# Interface substitutions in a minibinder designed against RecX

The target was the regulatory protein RecX from Leyella lascolaii, or possibly one domain of it. The site combined a nonpolar patch, formed by helices and an adjoining loop, with several arginines and lysines. The binder was a 75-residue minibinder.

Target sequence: MAQLKNMTEEQALRRLAAMCSKAEHSSGEVDAKMRSWQMDDGARTRVAERLRSAGYVDDARFCRSFVHDKMEFDKWGRRKIETALYRKGVSRDIYAPVLDSISDSEYAEALRPMLEAKRRNTKARSDYELNAKLIKYALSRGYGMNIIRMCLDTDACPDTDGSDEDFF

Starting binder sequence: ESIEDLGLSVEELADIAYFIIIAVYDADEDGDEDGEGIDPKDPRVVKIIRELIRALRKYPSPDAKELVKALAELL

Co-folded model of the target and the binder:
């Protein structure tokens, strides 16, 4: 129907407020929706400000919820979360402080169970080959080498075999 | 115009490596609805990966070495 050609600011506000009540949305997602309704720049700016002032849209709140969900349920590392937030139109000025506030130990706590499970399910001819496969896996999940080292250093016990040789 | 001619720091090279690795595996997970996955068999991607490996090999750090290994496995 032709209602999209005549979307009023009040109609847009009602629809977007309903959408934001059902799930968190970034300002970039909201703007993309208004662009799909062919709203002009002035109208989009005014509606966006009304949504923000009423608390329906808050990119920092969206970012914290998104980061929590992806770390908790999908076990994404920082690099993968950054890529997704960029795609959702969250500016670096907003997501960088949120991600910087999360400690390396929190990422390591998420990664360790993943690596333990991967270790049990990975065939390797040596500890060196096994660690290489684990690193590759963690990289693919968006974890940087600094986090990977934290997890593998605590799992590696090279002195175990050395102690046995000392008792020869 | 090669990656080596751009004068990038090791940190910038690593950032590109992380991005490529993630993008390739996004295509493999069957969840590439976003269209951001990349094909590691594309000759342009192969060229970029090879140049990135060569640039990262100039750095003796263990982290760069592991990224080189991961990039090489995409080829």
């Amino acid at each position: 129907m032709a209602q999209l050609k005549n979307m009023t600011e009040e109609q847009a506000l009602r629809r977007l407020a309903a959408m934001c009540s059902k799930a968190e949305h970034s300002s970039g997602e909201v703007d993309a929706k208004m662009r799909s309704w062919q709203m002009d720049d002035g109208a989009r700016t005014r509606v966006a400000e009304r949504l923000r002032s009423a608390g329906y849209v808050d990119d920092a709140r969206f970012c914290r919820s998104f980061v929590h969900d992806k770390m908790e349920f999908d076990k994404w590392g920082r690099r993968k979360i950054e890529t997704a937030l960029y795609r959702k139109g969250v500016s670096r000025d907003i997501y960088a402080p949120v991600l910087d506030s999360i400690s390396d130990s929190e990422y390591a706590e998420a990664l360790r169970p993943m690596l333990e499970a991967k270790r049990r399910n990975t065939k390797a001819r040596s500890d060196y080959e096994l660690n290489a496969k684990l690193i590759k896996y963690a990289l693919s999940r968006g974890y940087g080498m600094n986090i990977i080292r934290m997890c593998l250093d605590t799992d590696a016990c090279p002195d175990t075999d050395g102690s046995d040789e000392d008792f020869f | 115009e090669s990656i080596e001619d751009l004068g990038l720091s090791v940190e910038e090279l690593a950032d590109i490596a992380y991005f490529i690795i993630i993008a390739v595996y996004d295509a493999d997970e069957d969840g590439d609805e976003d269209g951001e996955g990349i094909d590691p068999k594309d000759p342009r991607v192969v060229k970029i990966i090879r140049e990135l490996i060569r640039a990262l090999r100039k750095y003796p750090s263990p982290d760069a070495k592991e990224l080189v290994k991961a990039l090489a496995e995409l080829l």

All structures and outcomes described here were computed predictions, with no laboratory measurement behind them.

Target residues are marked "RecX" throughout, and all others belong to the binder. In the starting model, Y18, I21, I22 and Y25 of helix 1 lay against the surface around RecX L139, while D15 and D26 formed salt bridges with RecX R79 and K80, respectively. An acidic binder loop reached RecX R87 and R141. Helix 3 met RecX I135, L139 and M145, with D63 pairing with RecX R149 and E73 with RecX K136. A script chose the substitutions, and each variant was built on and compared with the current lead, initially the starting design.

## 1. E66A and A70Q

For E66A with A70Q, the predicted outcome was a large loss of affinity. In helix 3, E66 had rested against RecX I135 and M145, and A70 had grazed RecX L139. The variant could not be placed reliably on the target. Alanine may have removed useful packing, or glutamine may have crowded a nonpolar spot with a polar group. Neither substitution was kept.

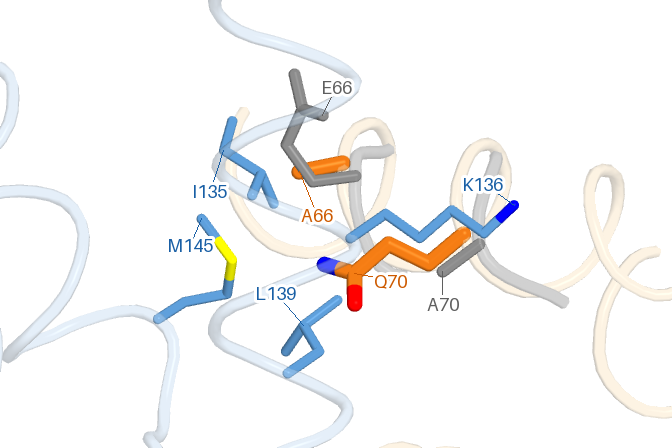
E66A and A70Q, laid onto the earlier pose near RecX I135, K136, L139 and M145, with old side chains in gray, new ones in orange and target residues in blue. The close-ups each come from a single predicted structure, whose polar contacts are dashed; the description keeps to bonds found in a majority of the models.

## 2. D15N and G31E

D15N with G31E left the modelled interaction with the target about as strong as before. The salt bridge from D15 to RecX R79 became a hydrogen bond from N15, while loop position 31 made no stable contact in either form. A neutral polar partner therefore appeared sufficient for this arginine. The starting design remained the current lead.

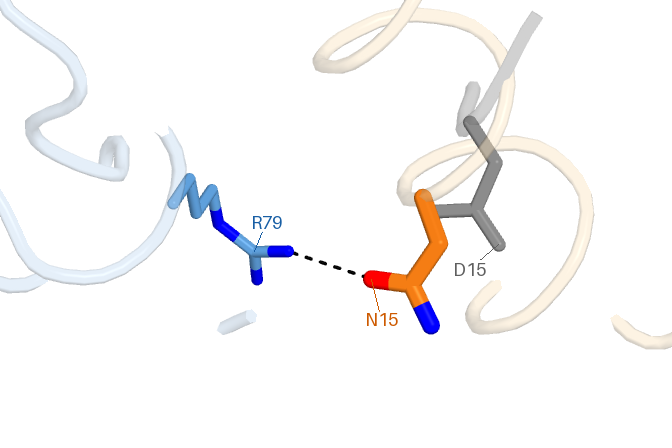
D15N beside RecX R79.

## 3. D15S and I21T

The D15S/I21T variant's predicted grip on the target was far looser than before. D15 had paired with RecX R79 and I21 had packed against RecX L139, but no dependable binding mode emerged for the variant. Serine may have been too short to reach the arginine, and threonine offered the leucine less nonpolar surface. Either could have contributed, and both were discarded.

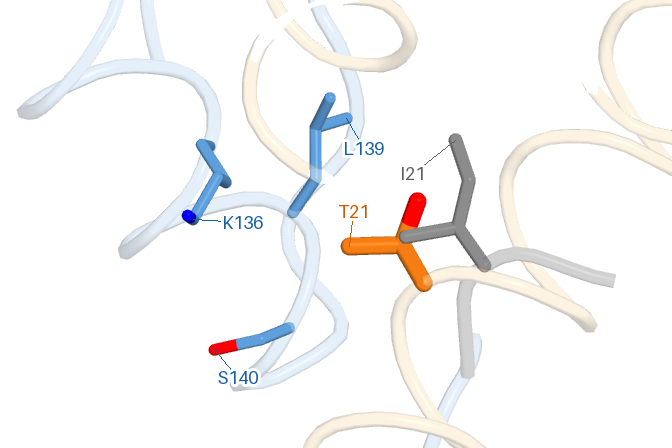
I21T with RecX K136, L139 and S140.

## 4. D34N, E36I and E66L

Combining D34N, E36I and E66L gave a large predicted loss of affinity. The loop residues D34 and E36 had formed salt bridges with RecX R87, and E66 had contacted RecX I135 and M145. The variant's placement was uncertain. Removing three acidic side chains may have reduced attraction to this basic site, although a poor fit of leucine at position 66 was also possible. The current lead was unchanged.

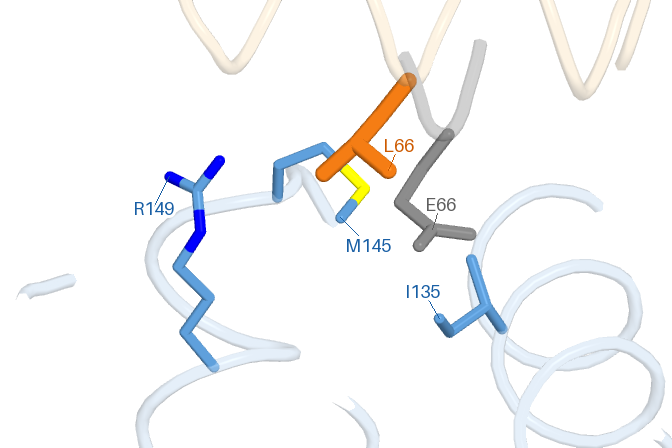
E66L near RecX I135, M145 and R149.

## 5. P62K and E73D

Together, P62K and E73D strengthened the computed interaction with the target. In helix 3, P62 had made no consistent contact, whereas K62 brushed RecX D166. The shorter D73 only just reached RecX K136, with which E73 had formed a salt bridge. These contacts did not readily explain the improvement. The variant became the current lead, carrying both substitutions forward.

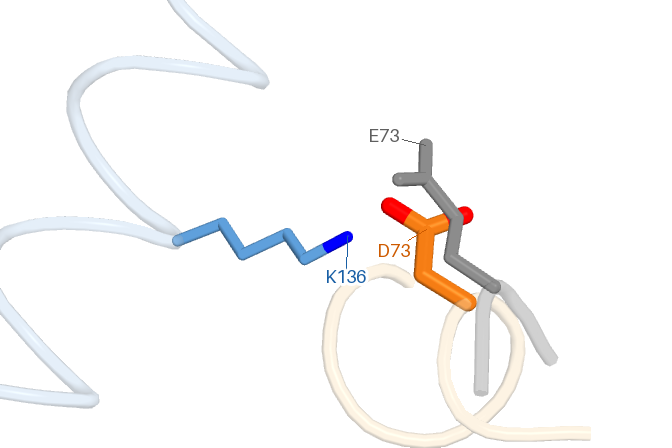
E73D beside RecX K136.

## 6. E66I and L74F

The E66I/L74F variant was predicted to grip the target more tightly than the current lead. E66 had lain against RecX I135 and M145, and I66 kept the methionine contact. Position 74 had no persistent target contact before or after. The binder also shifted, gaining a salt bridge from D34 to RecX K88 while losing Y25 packing against RecX K136 and a hydrogen bond from K69 to RecX Y128.

Isoleucine plausibly suited the nonpolar methionine better than a charged side chain did, but its effect could not be separated from L74F or the shift. Both substitutions entered the current lead.

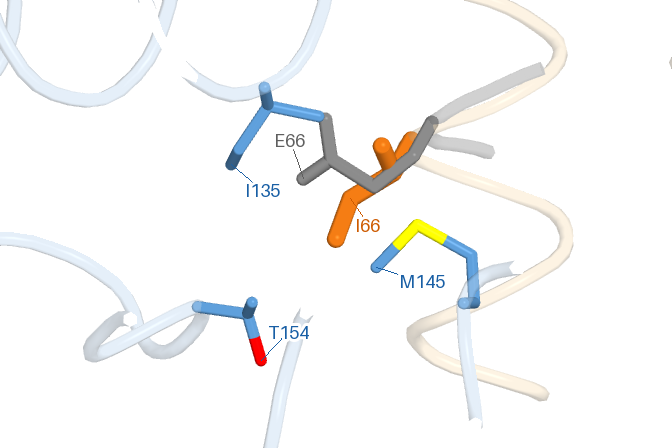
E66I with RecX I135, M145 and T154.

## 7. D34N and K62Q

For D34N with K62Q, the prediction was essentially no change in affinity. N34 gave up the backbone hydrogen bond with RecX R87 and the salt bridge with RecX K88. Position 62 exchanged a glancing contact with RecX D155 for a hydrogen bond to the backbone of RecX T154. Either these contacts mattered little or the changes offset each other. The variant was not adopted.

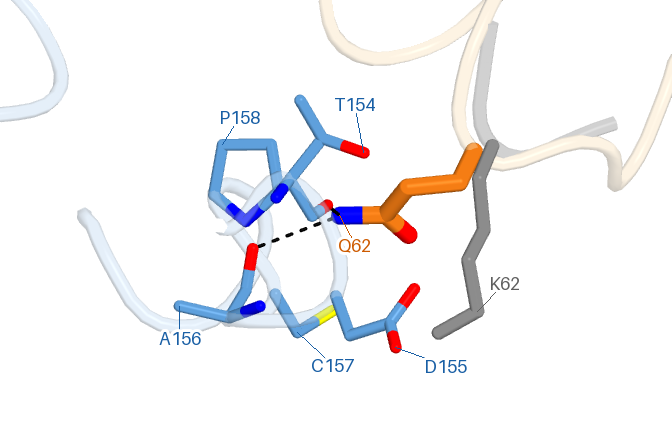
K62Q alongside RecX T154, D155, A156, C157 and P158.

## 8. I22D and I66W

I22D with I66W greatly weakened the predicted interaction. I22 had nestled against RecX R79, K80 and G142, and I66 against RecX M145. The variant had no convincing docked arrangement. Although aspartate might seem suited to basic neighbours, arginine and lysine also have hydrocarbon stems, which isoleucine probably covered better. Tryptophan may separately have been too bulky at position 66. Both substitutions were dropped.

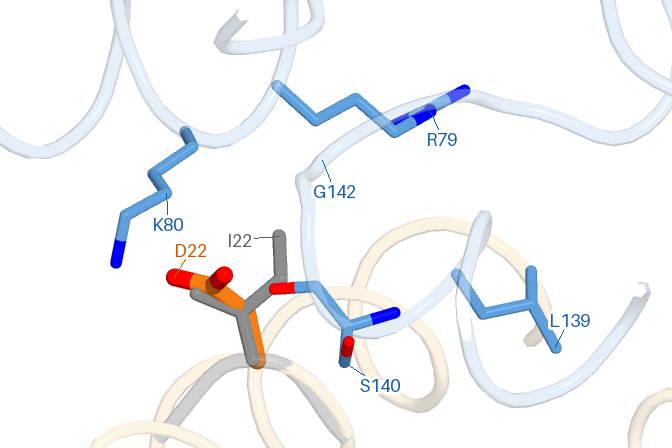
I22D, superposed on the earlier pose, with RecX R79, K80, L139, S140 and G142.

## 9. D15E and Y18E

The modelled grip of the D15E/Y18E variant was looser than that of the current lead. E15 still touched RecX R79 but lost the salt bridge and sat near the like charge of RecX E82. E18 formed its own salt bridge with RecX R79 and retained the tyrosine's packing against RecX R79 and G144, along with a hydrogen bond to the RecX M145 backbone. It lost contact with RecX L139.

New contacts elsewhere, from F19 to RecX R79, E29 to RecX K80 and L67 to RecX M145, did not compensate. Charge repulsion and reduced coverage of the leucine were both plausible causes, and the current lead stood.

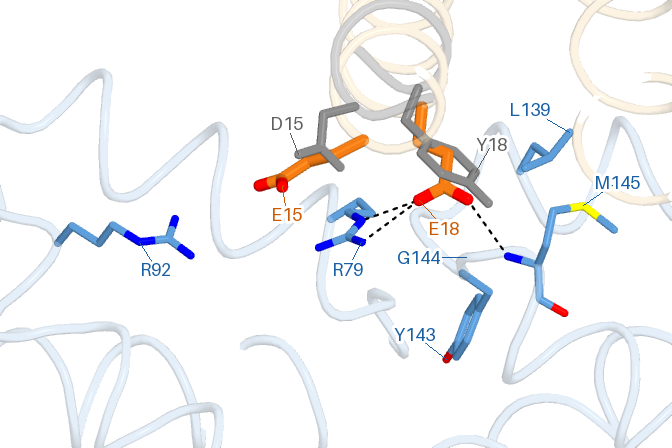
Y18E and D15E among RecX R79, R92, L139, Y143, G144 and M145.

## 10. D15E and D63Y

The computed outcome of D15E with D63Y was a large loss of affinity. D15 had paired with RecX R79, while D63 had packed against RecX M145 and paired with RecX R149. No reliable pose was obtained for the variant. Tyrosine removed the charge facing RecX R149 and added bulk, but D15E, shared with the previous variant, could also have been responsible. Neither was retained.

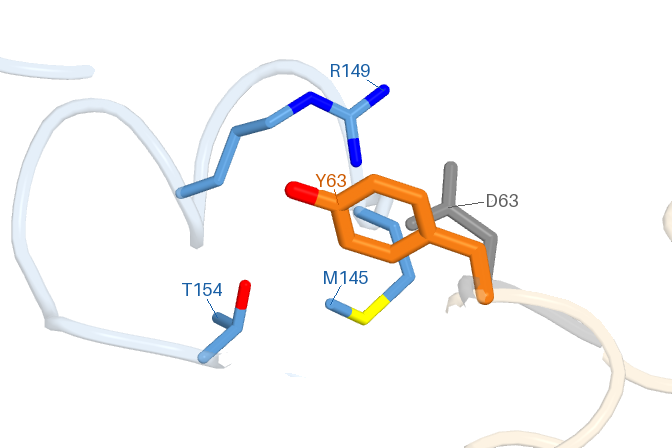
D63Y, laid onto the earlier pose, with RecX M145, R149 and T154.

## 11. F19M, Y25F and I66V

F19M, Y25F and I66V jointly weakened the modelled interaction. F19 had packed against RecX T83, which M19 merely skimmed. F25 stayed on RecX S140 without the tyrosine hydroxyl, and V66 stayed on RecX M145 with one carbon fewer than isoleucine. Small losses of close fit may have accumulated, although no single cause was isolated. The current lead was kept.

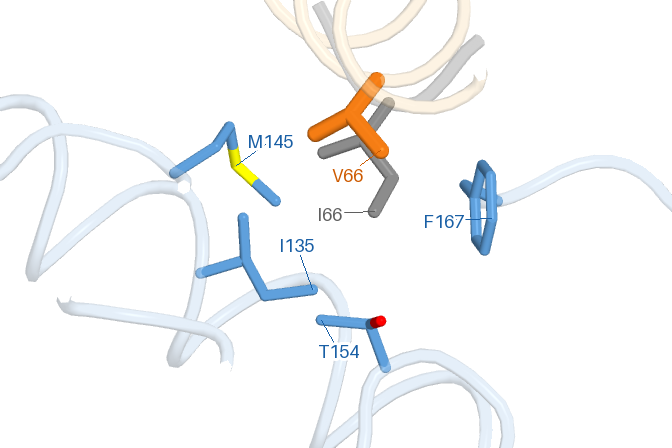
I66V near RecX I135, M145, T154 and F167.

## 12. Y25L, D63Q and I66V

With Y25L, D63Q and I66V, the expected grip on the target was much looser. The original residues had contacted RecX S140, M145 and R149, but the variant's position was too uncertain to assign contacts. Glutamine could not reproduce the salt bridge from D63 to RecX R149, and the smaller side chains at positions 25 and 66 may have thinned the packing of both helices. None was carried forward.

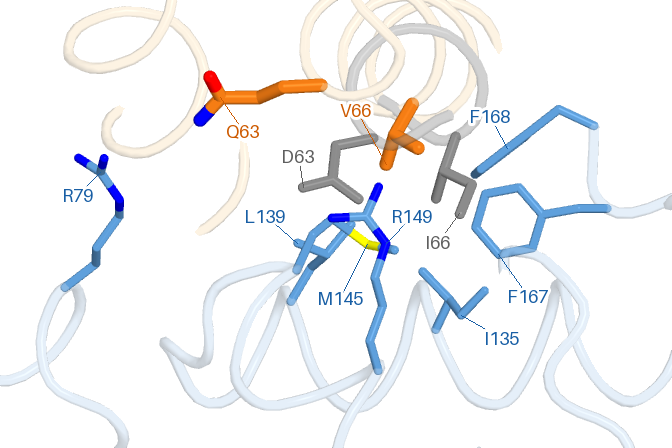
I66V and D63Q with RecX R79, I135, L139, M145, R149, F167 and F168.

## 13. D30Y, I66L and D73E

For D30Y, I66L and D73E, a large loss of affinity was predicted. Y30 lightly touched RecX W76, where D30 had lacked a stable partner. L66 still met RecX M145, and E73 lay against RecX K136, preserving the salt bridge that D73 made in the current lead. The contacts did not account for so large a loss. Leucine at position 66 had also appeared in variant 4, hinting that side-chain branching mattered there. The variant was set aside.

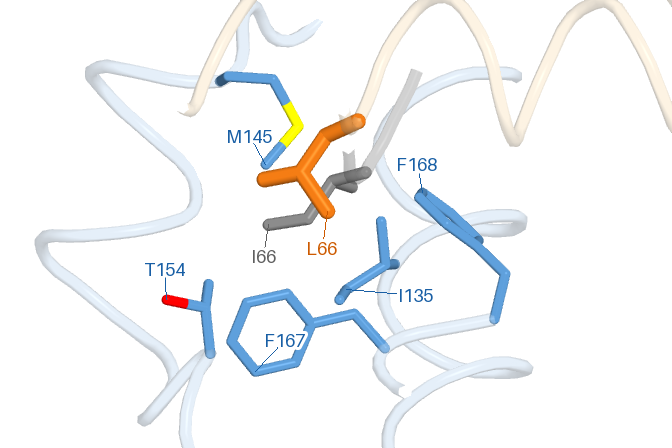
I66L among RecX I135, M145, T154, F167 and F168.

## 14. A14M, K69R and A70V

A14M, K69R and A70V together strengthened the predicted interaction. R69 packed against RecX F168, whereas K69 had held no steady contact. V70 settled onto RecX L139, where A70 had only grazed that residue and RecX K136. Position 14 had no lasting target contact in either form.

Arginine's flat guanidinium group can lie against an aromatic ring, and valine adds compact nonpolar bulk, so improved helix 3 packing was a reasonable explanation. All three substitutions passed into the current lead, with their individual contributions unresolved.

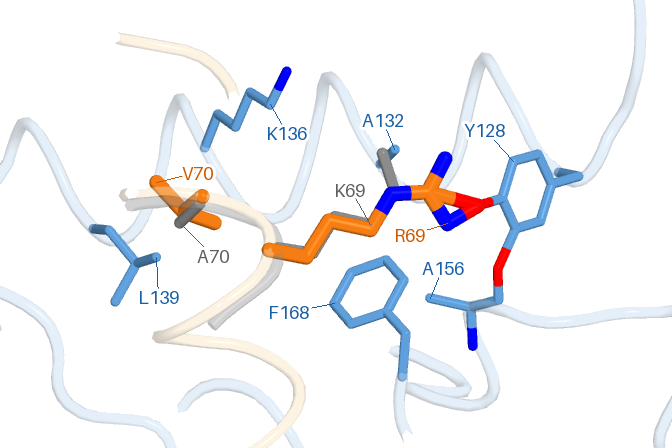
K69R and A70V with RecX Y128, A132, K136, L139, A156 and F168.

## 15. D63W and R69W

The D63W/R69W variant's computed grip was far looser than before. W63 spread across RecX I135, M145, I148 and R149 but lacked the aspartate's salt bridge. W69 left RecX F168 for RecX A132 and K136. The binder moved, and Y18 exchanged its hydrogen bond to the RecX M145 backbone for bonds to the backbone of RecX Y143 and G144. F19 lost its packing with RecX T83, as did I22 with RecX K80.

The bulky rings on helix 3 thus appeared to gain local contact at the expense of a charge pair and the seating of helix 1. Neither was kept.

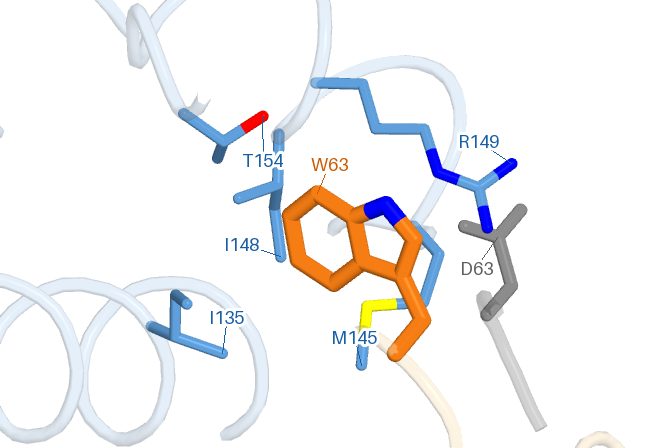
D63W near RecX I135, M145, I148, R149 and T154.

## 16. D15N and S61D

D15N with S61D produced no appreciable change in predicted affinity. As in variant 2, asparagine replaced the salt bridge to RecX R79 with a hydrogen bond, while neither residue at loop position 61 engaged the target steadily. The repeated result suggested that position 15 did not require a charge. The current lead remained in place.

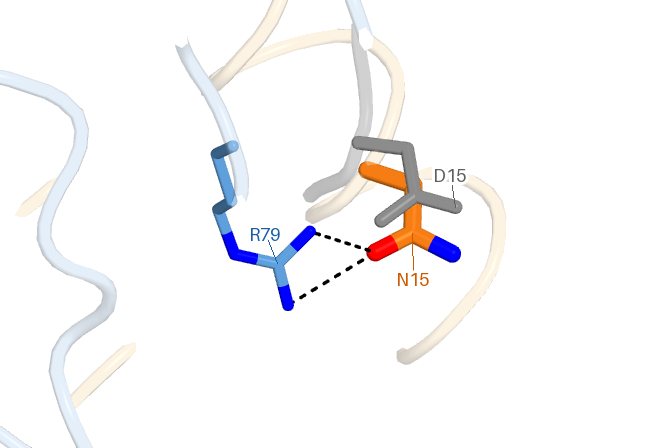
D15N next to RecX R79.

## 17. Y25H and K65M

Y25H with K65M weakened the modelled interaction. H25 still rested on RecX S140, but M65 lost the lysine's light contacts with RecX D166 and F167, and R69 no longer packed against RecX F168. A poorer hold on the target's C-terminal tail may have contributed, as may the smaller, more polar ring at position 25. The substitutions were not adopted.

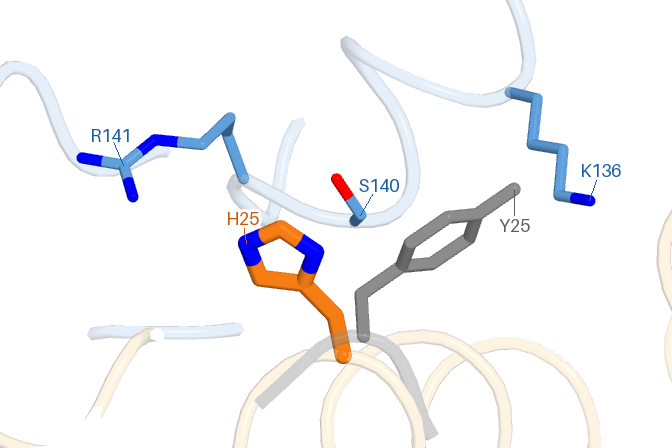
Y25H with RecX K136, S140 and R141.

## Final design and preferences of the site

Variant 14 was the best design overall, carrying A14M, P62K, E66I, K69R, A70V, E73D and L74F. Its predicted binding was far better than that of the starting design, and its interface was modelled with confidence.

Final binder sequence: ESIEDLGLSVEELMDIAYFIIIAVYDADEDGDEDGEGIDPKDPRVVKIIRELIRALRKYPSKDAKILVRVLADFL

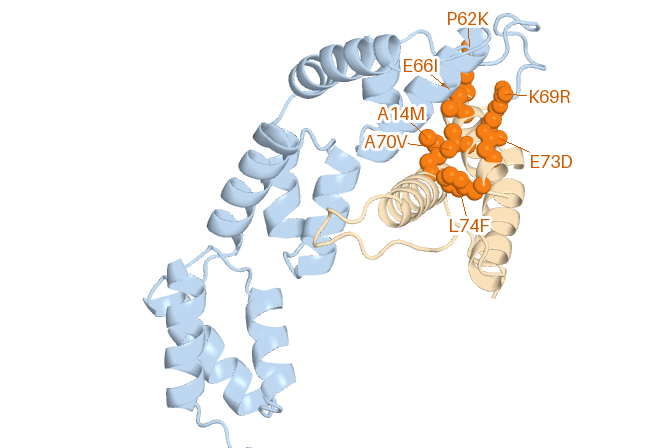
The whole final complex, with RecX in pale blue, the binder in pale orange and side chains that differ from the start as orange spheres.

The predictions favored closely fitted nonpolar packing around RecX L139 and M145. On helix 1, this meant aromatic Y18 and aliphatic I21 against RecX L139, I22 against RecX R79, K80 and G142, and aromatic F19 and Y25 on RecX T83 and S140, respectively. On helix 3, it meant isoleucine at position 66 against RecX M145 and F168, aliphatic L67 and V70 on RecX L139, and arginine at position 69 on RecX F168.

Around this core, the models favored short acidic partners for basic residues: D15 for RecX R79, D26 for RecX K80, D63 for RecX R149 and D73 for RecX K136. Asparagine served about equally at position 15.

The predictions disfavored variants with polar or charged replacements at positions 18, 21 and 22, serine or glutamate at position 15, any tested replacement of Y25, D63 or I66, or tryptophan on the contact face of helix 3. Because every variant combined substitutions, these preferences remained inferences from groups of changes.